Client: The target is the AMP-activated protein kinase glycogen-binding domain-containing protein from Lentisphaerae bacterium RIFOXYB12_FULL_65_16.

Target sequence: MRVYVAGTFNDWDPRQIRLEETDGTGAYKATIELPRGRHEYKFVVNGVWHPDLNCPHWTPNAFGSLNSVVVV

Starting nanobody: QVQLVESGGGLVQAGGSLRLSCAASGRTLSNYDMGWFRQAPGKERESVAAINGYDGSTHYADSVKGRFTISRDNSKNTVYLQMNSLKPEDTAVYYCAAAKGYGLSPNSPLAYWGQGTQVTVSS

Consultant: All structures and binding outcomes here are computed predictions, and none has been measured.

Client: The first round makes H59V and Y102T in the nanobody, numbered sequentially. His59 in CDR2 hydrogen-bonds to the backbone of target Ala62 and touches Phe63 and Gly64. Tyr102 in CDR3 lies against target Trp12, Lys42, Trp49 and Asn61, its backbone bonding to Asn67. What happens?

Consultant: Predicted binding is greatly reduced, and no reliable pose emerges. Valine cannot make histidine's side-chain hydrogen bond, and threonine covers far less surface than tyrosine, so either could be responsible.

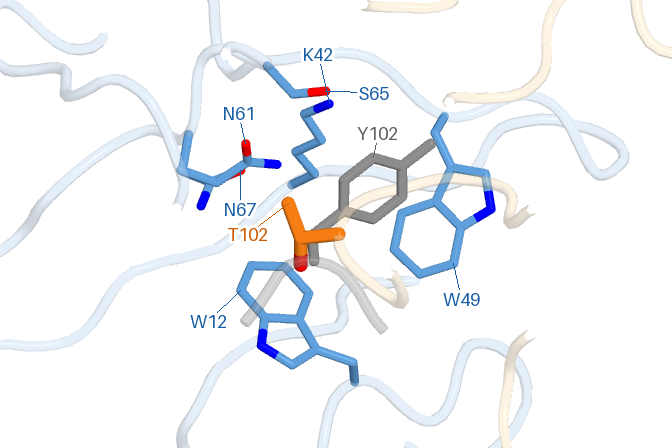
Y102T near target Trp12, Lys42 and Trp49, with the old side chain gray, the new one orange and target residues blue. In every panel, a dashed line is a polar contact in that particular model; the text counts only contacts that most of the models share.

Client: What about H59S with S105E? Ser105 in CDR3 hydrogen-bonds to target Glu40 and touches Asn61.

Consultant: The calculation strongly disfavors the pair and cannot place the nanobody with confidence. Glutamate may be repelled by target Glu40, while serine may be too short to replace His59.

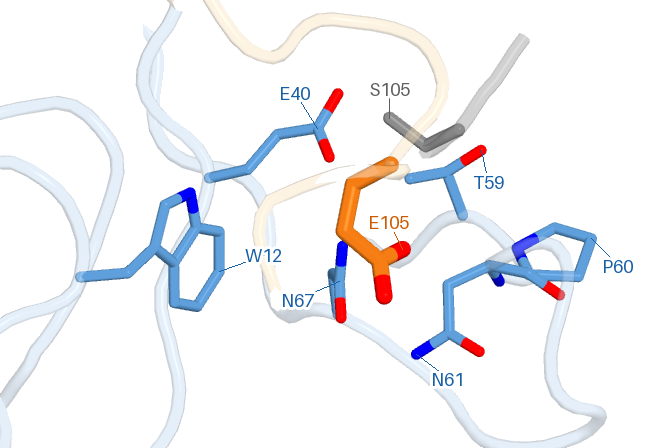
S105E laid onto the earlier pose, near target Glu40 and Asn61.

Client: And Y102W with S105T, changing the tyrosine beside target Trp12 and Trp49 and the serine bonded to Glu40?

Consultant: A large predicted gain makes this the best design so far. Trp102 retains all of tyrosine's partners. Thr105 keeps the bond to target Glu40 and now also rests against Glu40 and Thr59. The broader ring and extra methyl group probably fill the interface better, though their shares cannot be separated.

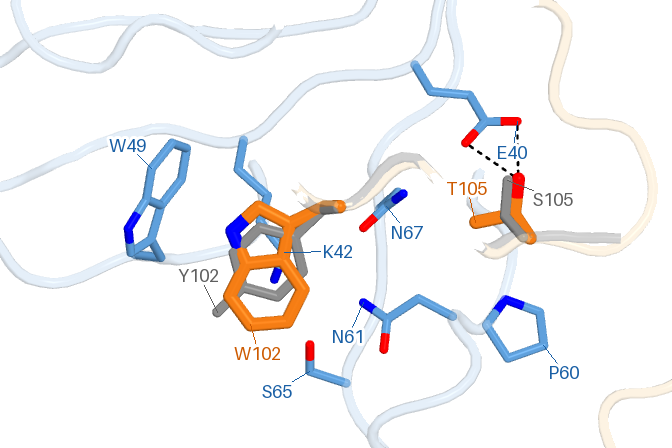
Y102W and S105T near target Glu40, Lys42, Trp49 and Asn61.

Client: On that design, the next round makes D33S and G103N. Asp33 in CDR1 touches target Phe63, and Gly103 in CDR3 only grazes Trp12.

Consultant: Predicted binding is reduced, so neither is kept. Ser33 still meets target Phe63, Asn103 hydrogen-bonds to Trp12 and Glu40, and binder Lys100 gains a salt bridge to target Asp11. But binder Trp102 leaves target Asn61, Leu104 loses its packing against Ala62, and Thr105 its bond to Glu40. Those losses may outweigh the new bonds.

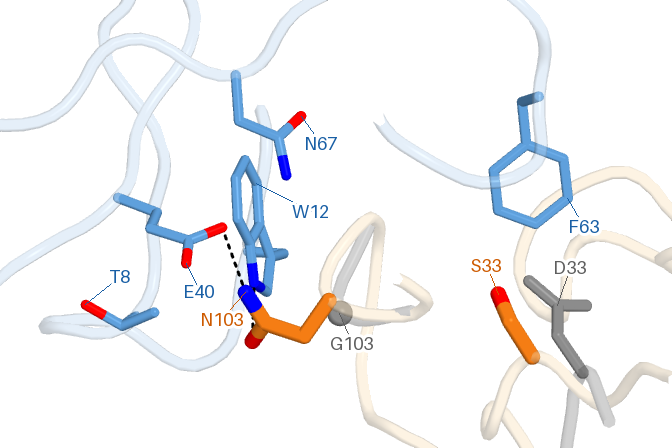
G103N and D33S near target Trp12, Glu40 and Phe63.

Client: What of N52E with K100P? Asn52 in CDR2 rests on target Phe63, while Lys100 in CDR3 hardly reaches Trp12.

Consultant: This is a much poorer predicted binder, with no dependable pose. A charge beside the target's phenyl ring could be costly, as could proline's constraint on CDR3.

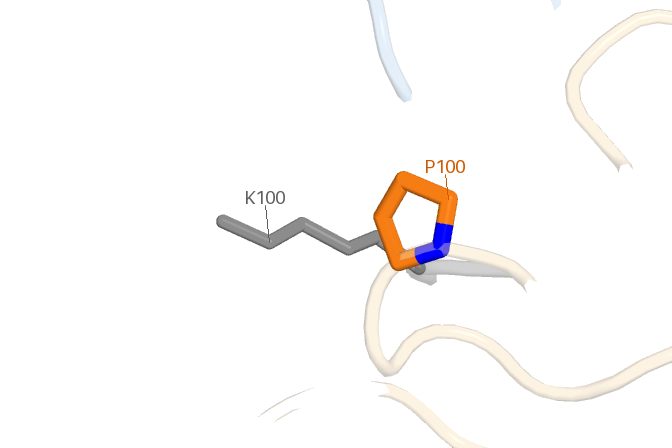
K100P laid onto the earlier pose, with no target residue close enough to draw.

Client: And K100P alone, at that same marginal contact?

Consultant: It is predicted to impair binding severely, again leaving the pose uncertain. Since Lys100 makes so little contact, the cause probably lies in the backbone: proline removes an amide hydrogen and restricts the shapes CDR3 can take.

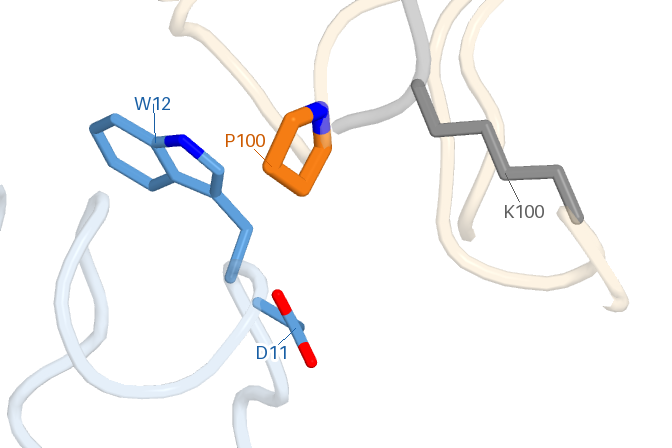
K100P near target Asp11 and Trp12.

Client: Next is D33N, replacing the aspartate against target Phe63.

Consultant: Predicted binding is improved, and this becomes the best design so far. Asn33 touches the same ring. A neutral amide of nearly the same shape is probably easier to shield from water than a charged carboxylate.

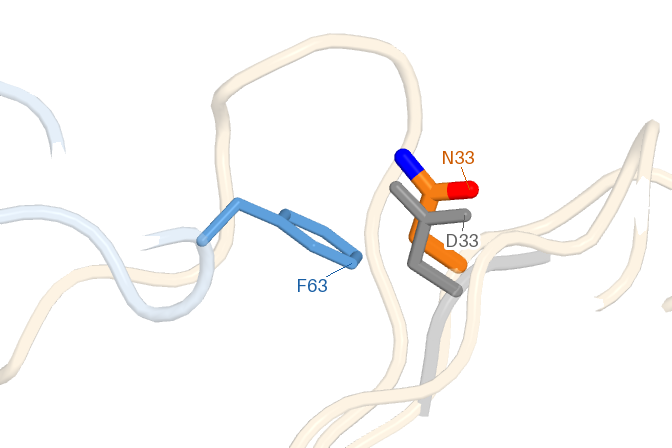
D33N beside target Phe63.

Client: Now Y54F with G103N. Tyr54 in CDR2 has no consistent target contact, and Gly103 skims target Trp12.

Consultant: The calculation favors the pair, and both are carried forward. Phe54 makes no consistent contact either, while Asn103 lies against target Trp12 and hydrogen-bonds to it. Binder Thr105 loses touch with target Glu40, hydrogen bond included. Asn103 is a plausible source of the gain, but it is not isolated, and it accompanied a predicted loss when paired with D33S.

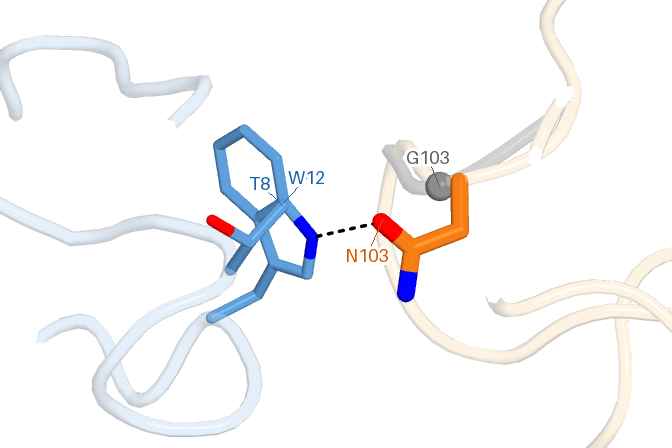
G103N near target Thr8 and Trp12.

Client: What does N103F do to that asparagine bonded to target Trp12?

Consultant: The predicted loss is large, and the nanobody has no convincing placement. Phenylalanine cannot make the side-chain hydrogen bond and may be too bulky here.

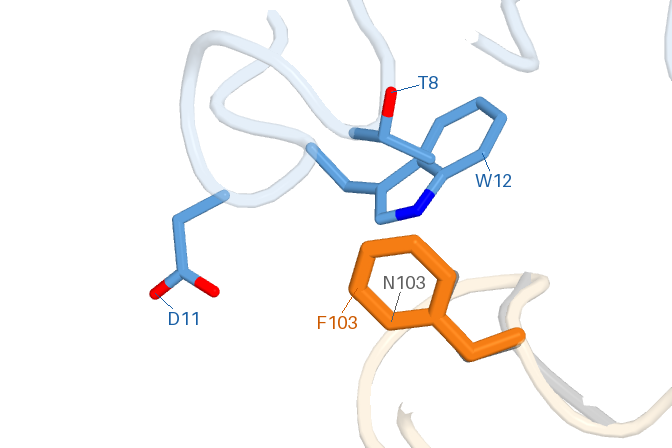
N103F near target Thr8, Asp11 and Trp12.

Client: And N33S, at the asparagine resting on target Phe63?

Consultant: Predicted binding is sharply reduced. Ser33 still touches the ring, but binder Trp102 gains contact with target Phe63 and loses Asn61, while binder Lys100 forms a salt bridge with target Asp11. The shorter side chain may let CDR3 settle differently, and the salt bridge does not appear to compensate.

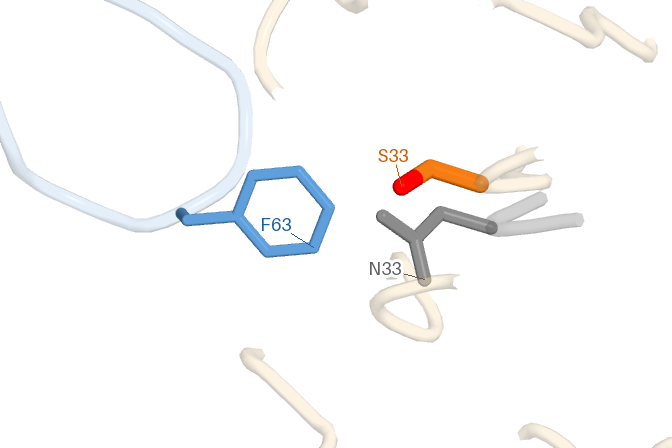
N33S beside target Phe63.

Client: The next round pairs H59N with L104W. His59 bonds to target Ala62. Leu104 in CDR3 sits against target Ala62 and Phe63, with a backbone-to-backbone hydrogen bond to Ala62.

Consultant: The pair is heavily disfavored by the calculation, with no trustworthy pose. Tryptophan may crowd this target loop, and asparagine may not reproduce histidine's reach. Either could account for it.

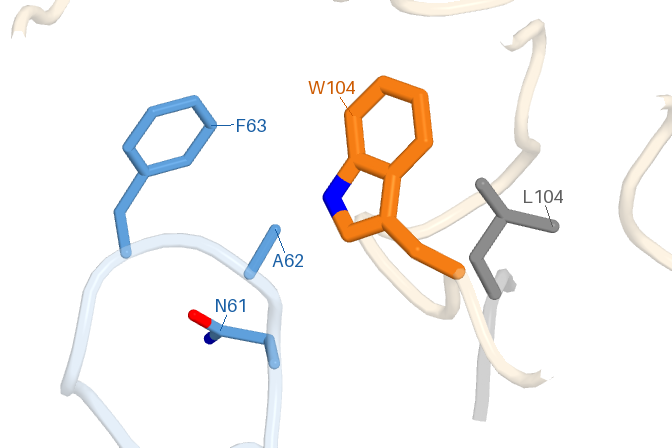
L104W near target Asn61, Ala62 and Phe63.

Client: N52E and K100P return on the best design so far, where Asn52 meets target Phe63 and Lys100 brushes Trp12. What now?

Consultant: Once more there is a large predicted loss and no settled pose. Proline alone was enough for that earlier, so this says little about Glu52.

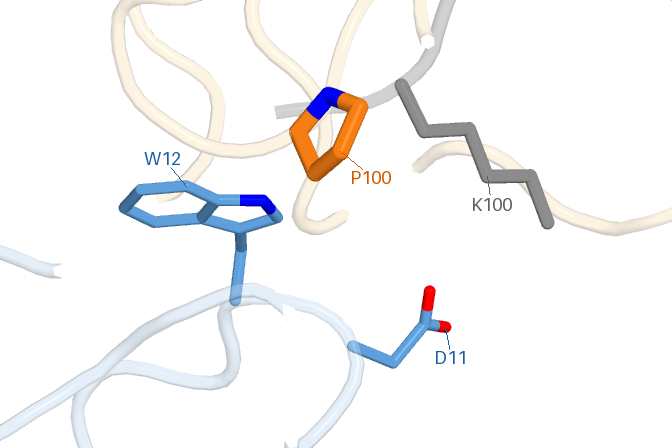
K100P near target Asp11 and Trp12.

Client: How about N33S with T105S? Asn33 touches target Phe63, and Thr105 lies against target Thr59 and Asn61.

Consultant: That gives a poorer predicted binder. Ser33 stays on target Phe63, but Ser105 only skims Pro60, Asn61 and Ala62. Binder Phe54 picks up target Trp12, Pro14 and Trp49, while binder Ser47, Trp102 and Leu110 lose target Ala62, Asn61 and Thr8, respectively. This suggests a shifted pose, which may explain why the loss is smaller than with N33S alone.

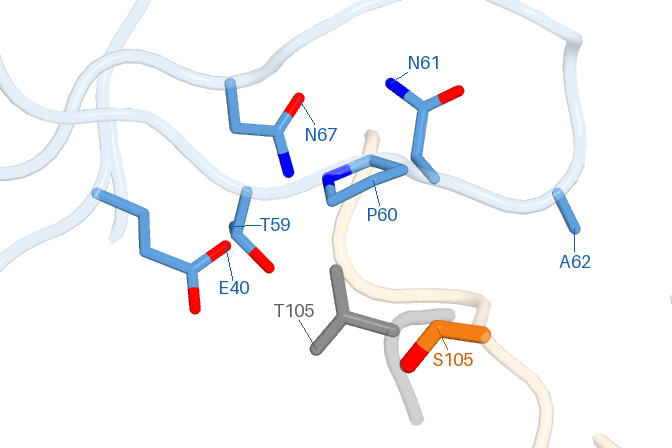
T105S near target Thr59, Pro60, Asn61 and Ala62.

Client: And A50V? Ala50 in CDR2 sits against target Ala62 and Phe63.

Consultant: It is predicted to impair binding greatly. Val50 keeps both partners, but binder Asn52 loses target Phe63 and binder Leu104 loses its packing against target Ala62, while Trp102 gains Phe63. The added bulk probably stops the target loop from seating properly.

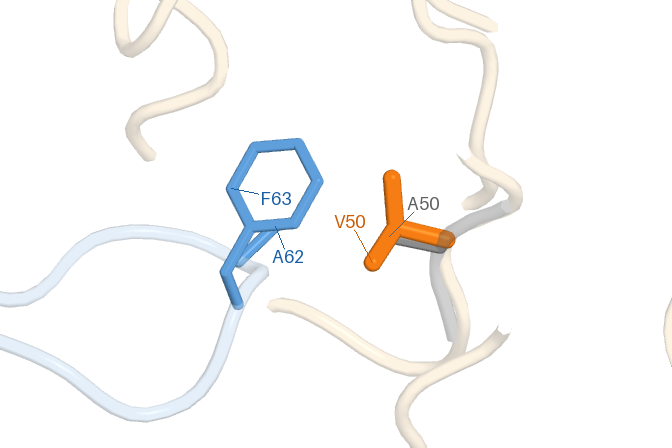
A50V beside target Ala62 and Phe63.

Client: What about S57K, where the CDR2 serine scarcely reaches target Phe63?

Consultant: Predicted binding is essentially unchanged, and Ser57 stays. Lysine is just as peripheral, probably leaving its charge in solvent.

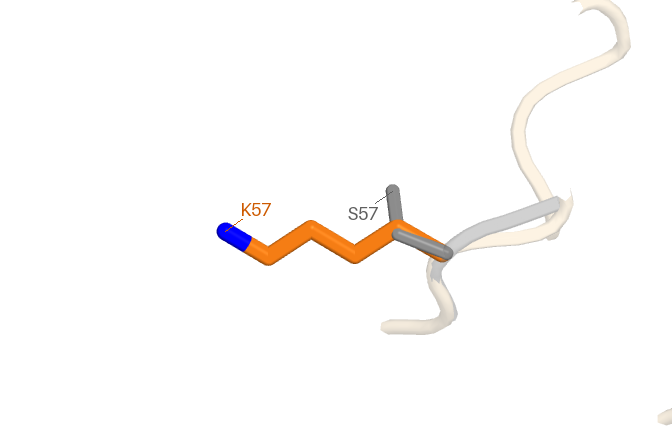
S57K, with no target residue close enough to draw.

Client: Then N103R, replacing the asparagine bonded to target Trp12?

Consultant: Predicted binding falls steeply, and the pose is unresolved. Arginine can donate hydrogen bonds, but it is long and charged. Together with phenylalanine, it suggests limited room for large side chains.

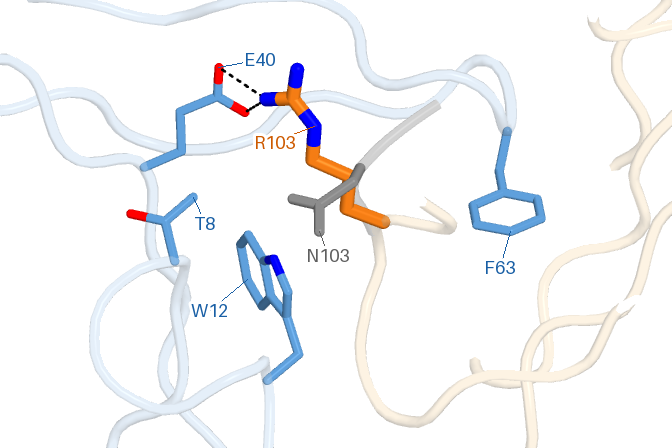
N103R near target Thr8, Trp12, Glu40 and Phe63.

Client: And I51V? Ile51 in CDR2 has only a glancing contact with target Phe63.

Consultant: The calculation finds no real difference, so Ile51 remains. Valine's contact is equally faint, and the missing carbon seems to matter little to the interface.

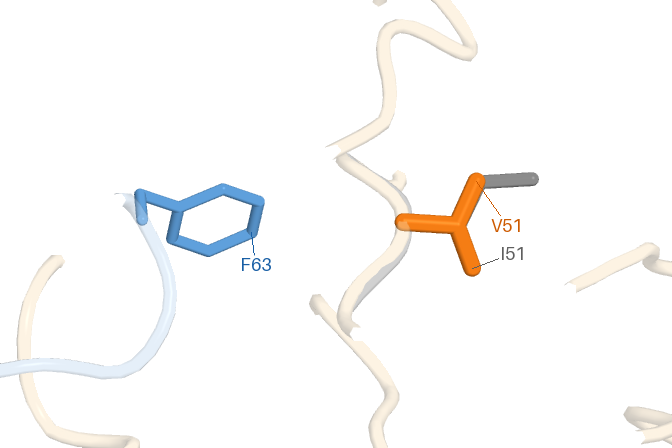
I51V near target Phe63.

Client: What happens with N52E and T105S, at the asparagine on target Phe63 and the threonine on Thr59 and Asn61?

Consultant: The result is a far poorer predicted binder that cannot be placed reliably. Proline is absent this time, which raises suspicion of a charge beside target Phe63, but losing threonine's methyl group could contribute too.

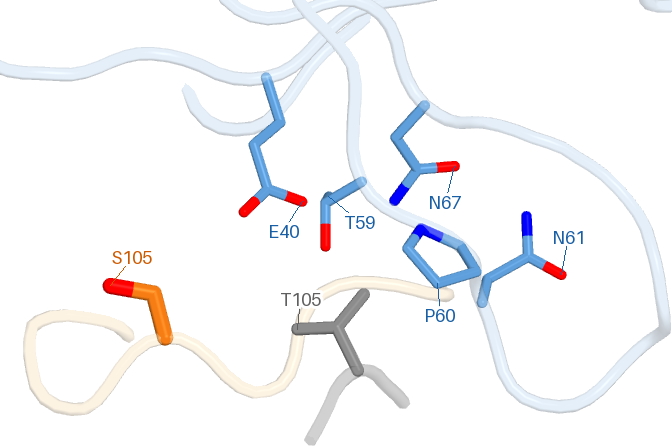
T105S laid onto the earlier pose, near target Thr59 and Asn61.

Client: And K100P with W102N? Lys100 grazes target Trp12, while Trp102 spans target Trp12, Lys42, Trp49 and Asn61 and bonds through its backbone to Asn67.

Consultant: Predicted binding is greatly reduced, with no credible pose. Asparagine would give up a broad aromatic surface, but the proline alone could explain the result.

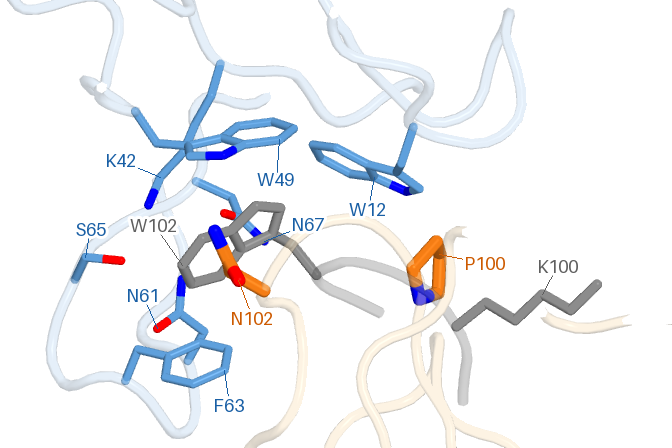
W102N and K100P near target Trp12, Lys42, Trp49 and Asn61.

Client: Which design is best overall?

Consultant: The one carrying D33N, Y54F, Y102W, G103N and S105T. It is a much better predicted binder than the start, and its interface is modelled with confidence.

Final sequence: QVQLVESGGGLVQAGGSLRLSCAASGRTLSNYNMGWFRQAPGKERESVAAINGFDGSTHYADSVKGRFTISRDNSKNTVYLQMNSLKPEDTAVYYCAAAKGWNLTPNSPLAYWGQGTQVTVSS

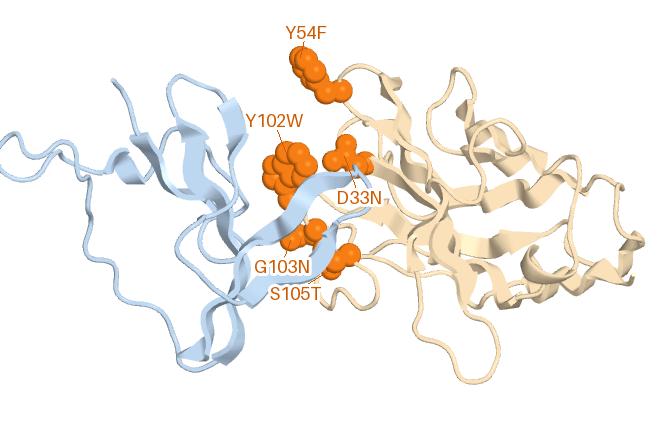
The whole final complex, with the target pale blue, the binder pale orange and side chains that differ from the start as orange spheres.

Client: So what does this target want from a binder?

Consultant: The predictions favor a close fit at two patches. The first is the target loop bearing Ala62 and Phe63. Around it, the binder does best with neutral Asn33 and small Ala50, each supported by single mutations. Asn52 touches target Phe63, framework Phe37 and Ser47 meet target Ala62, and both His59 and the Leu104 backbone hydrogen-bond to that alanine's backbone. Binder positions 52, 59 and 104 change only in pairs, so their individual needs are less certain.

The second patch is target Trp12, Lys42, Trp49 and Asn61. Here the predictions favor a large aromatic at binder position 102, its backbone bonded to target Asn67, and a compact hydrogen-bonding asparagine at 103 against target Trp12. Nearby, binder Thr105 rests on target Thr59 and Asn61, and binder Leu110 on target Thr8. Binder positions 51 and 57 tolerate the mutations tried, without predicted benefit.

The calculations argue against proline at binder position 100, serine at 33, extra bulk at 50 and large side chains at 103, and more tentatively against glutamate at 52 or 105. They favor preserving the close fit at both patches over adding a salt bridge or hydrogen bond at its expense.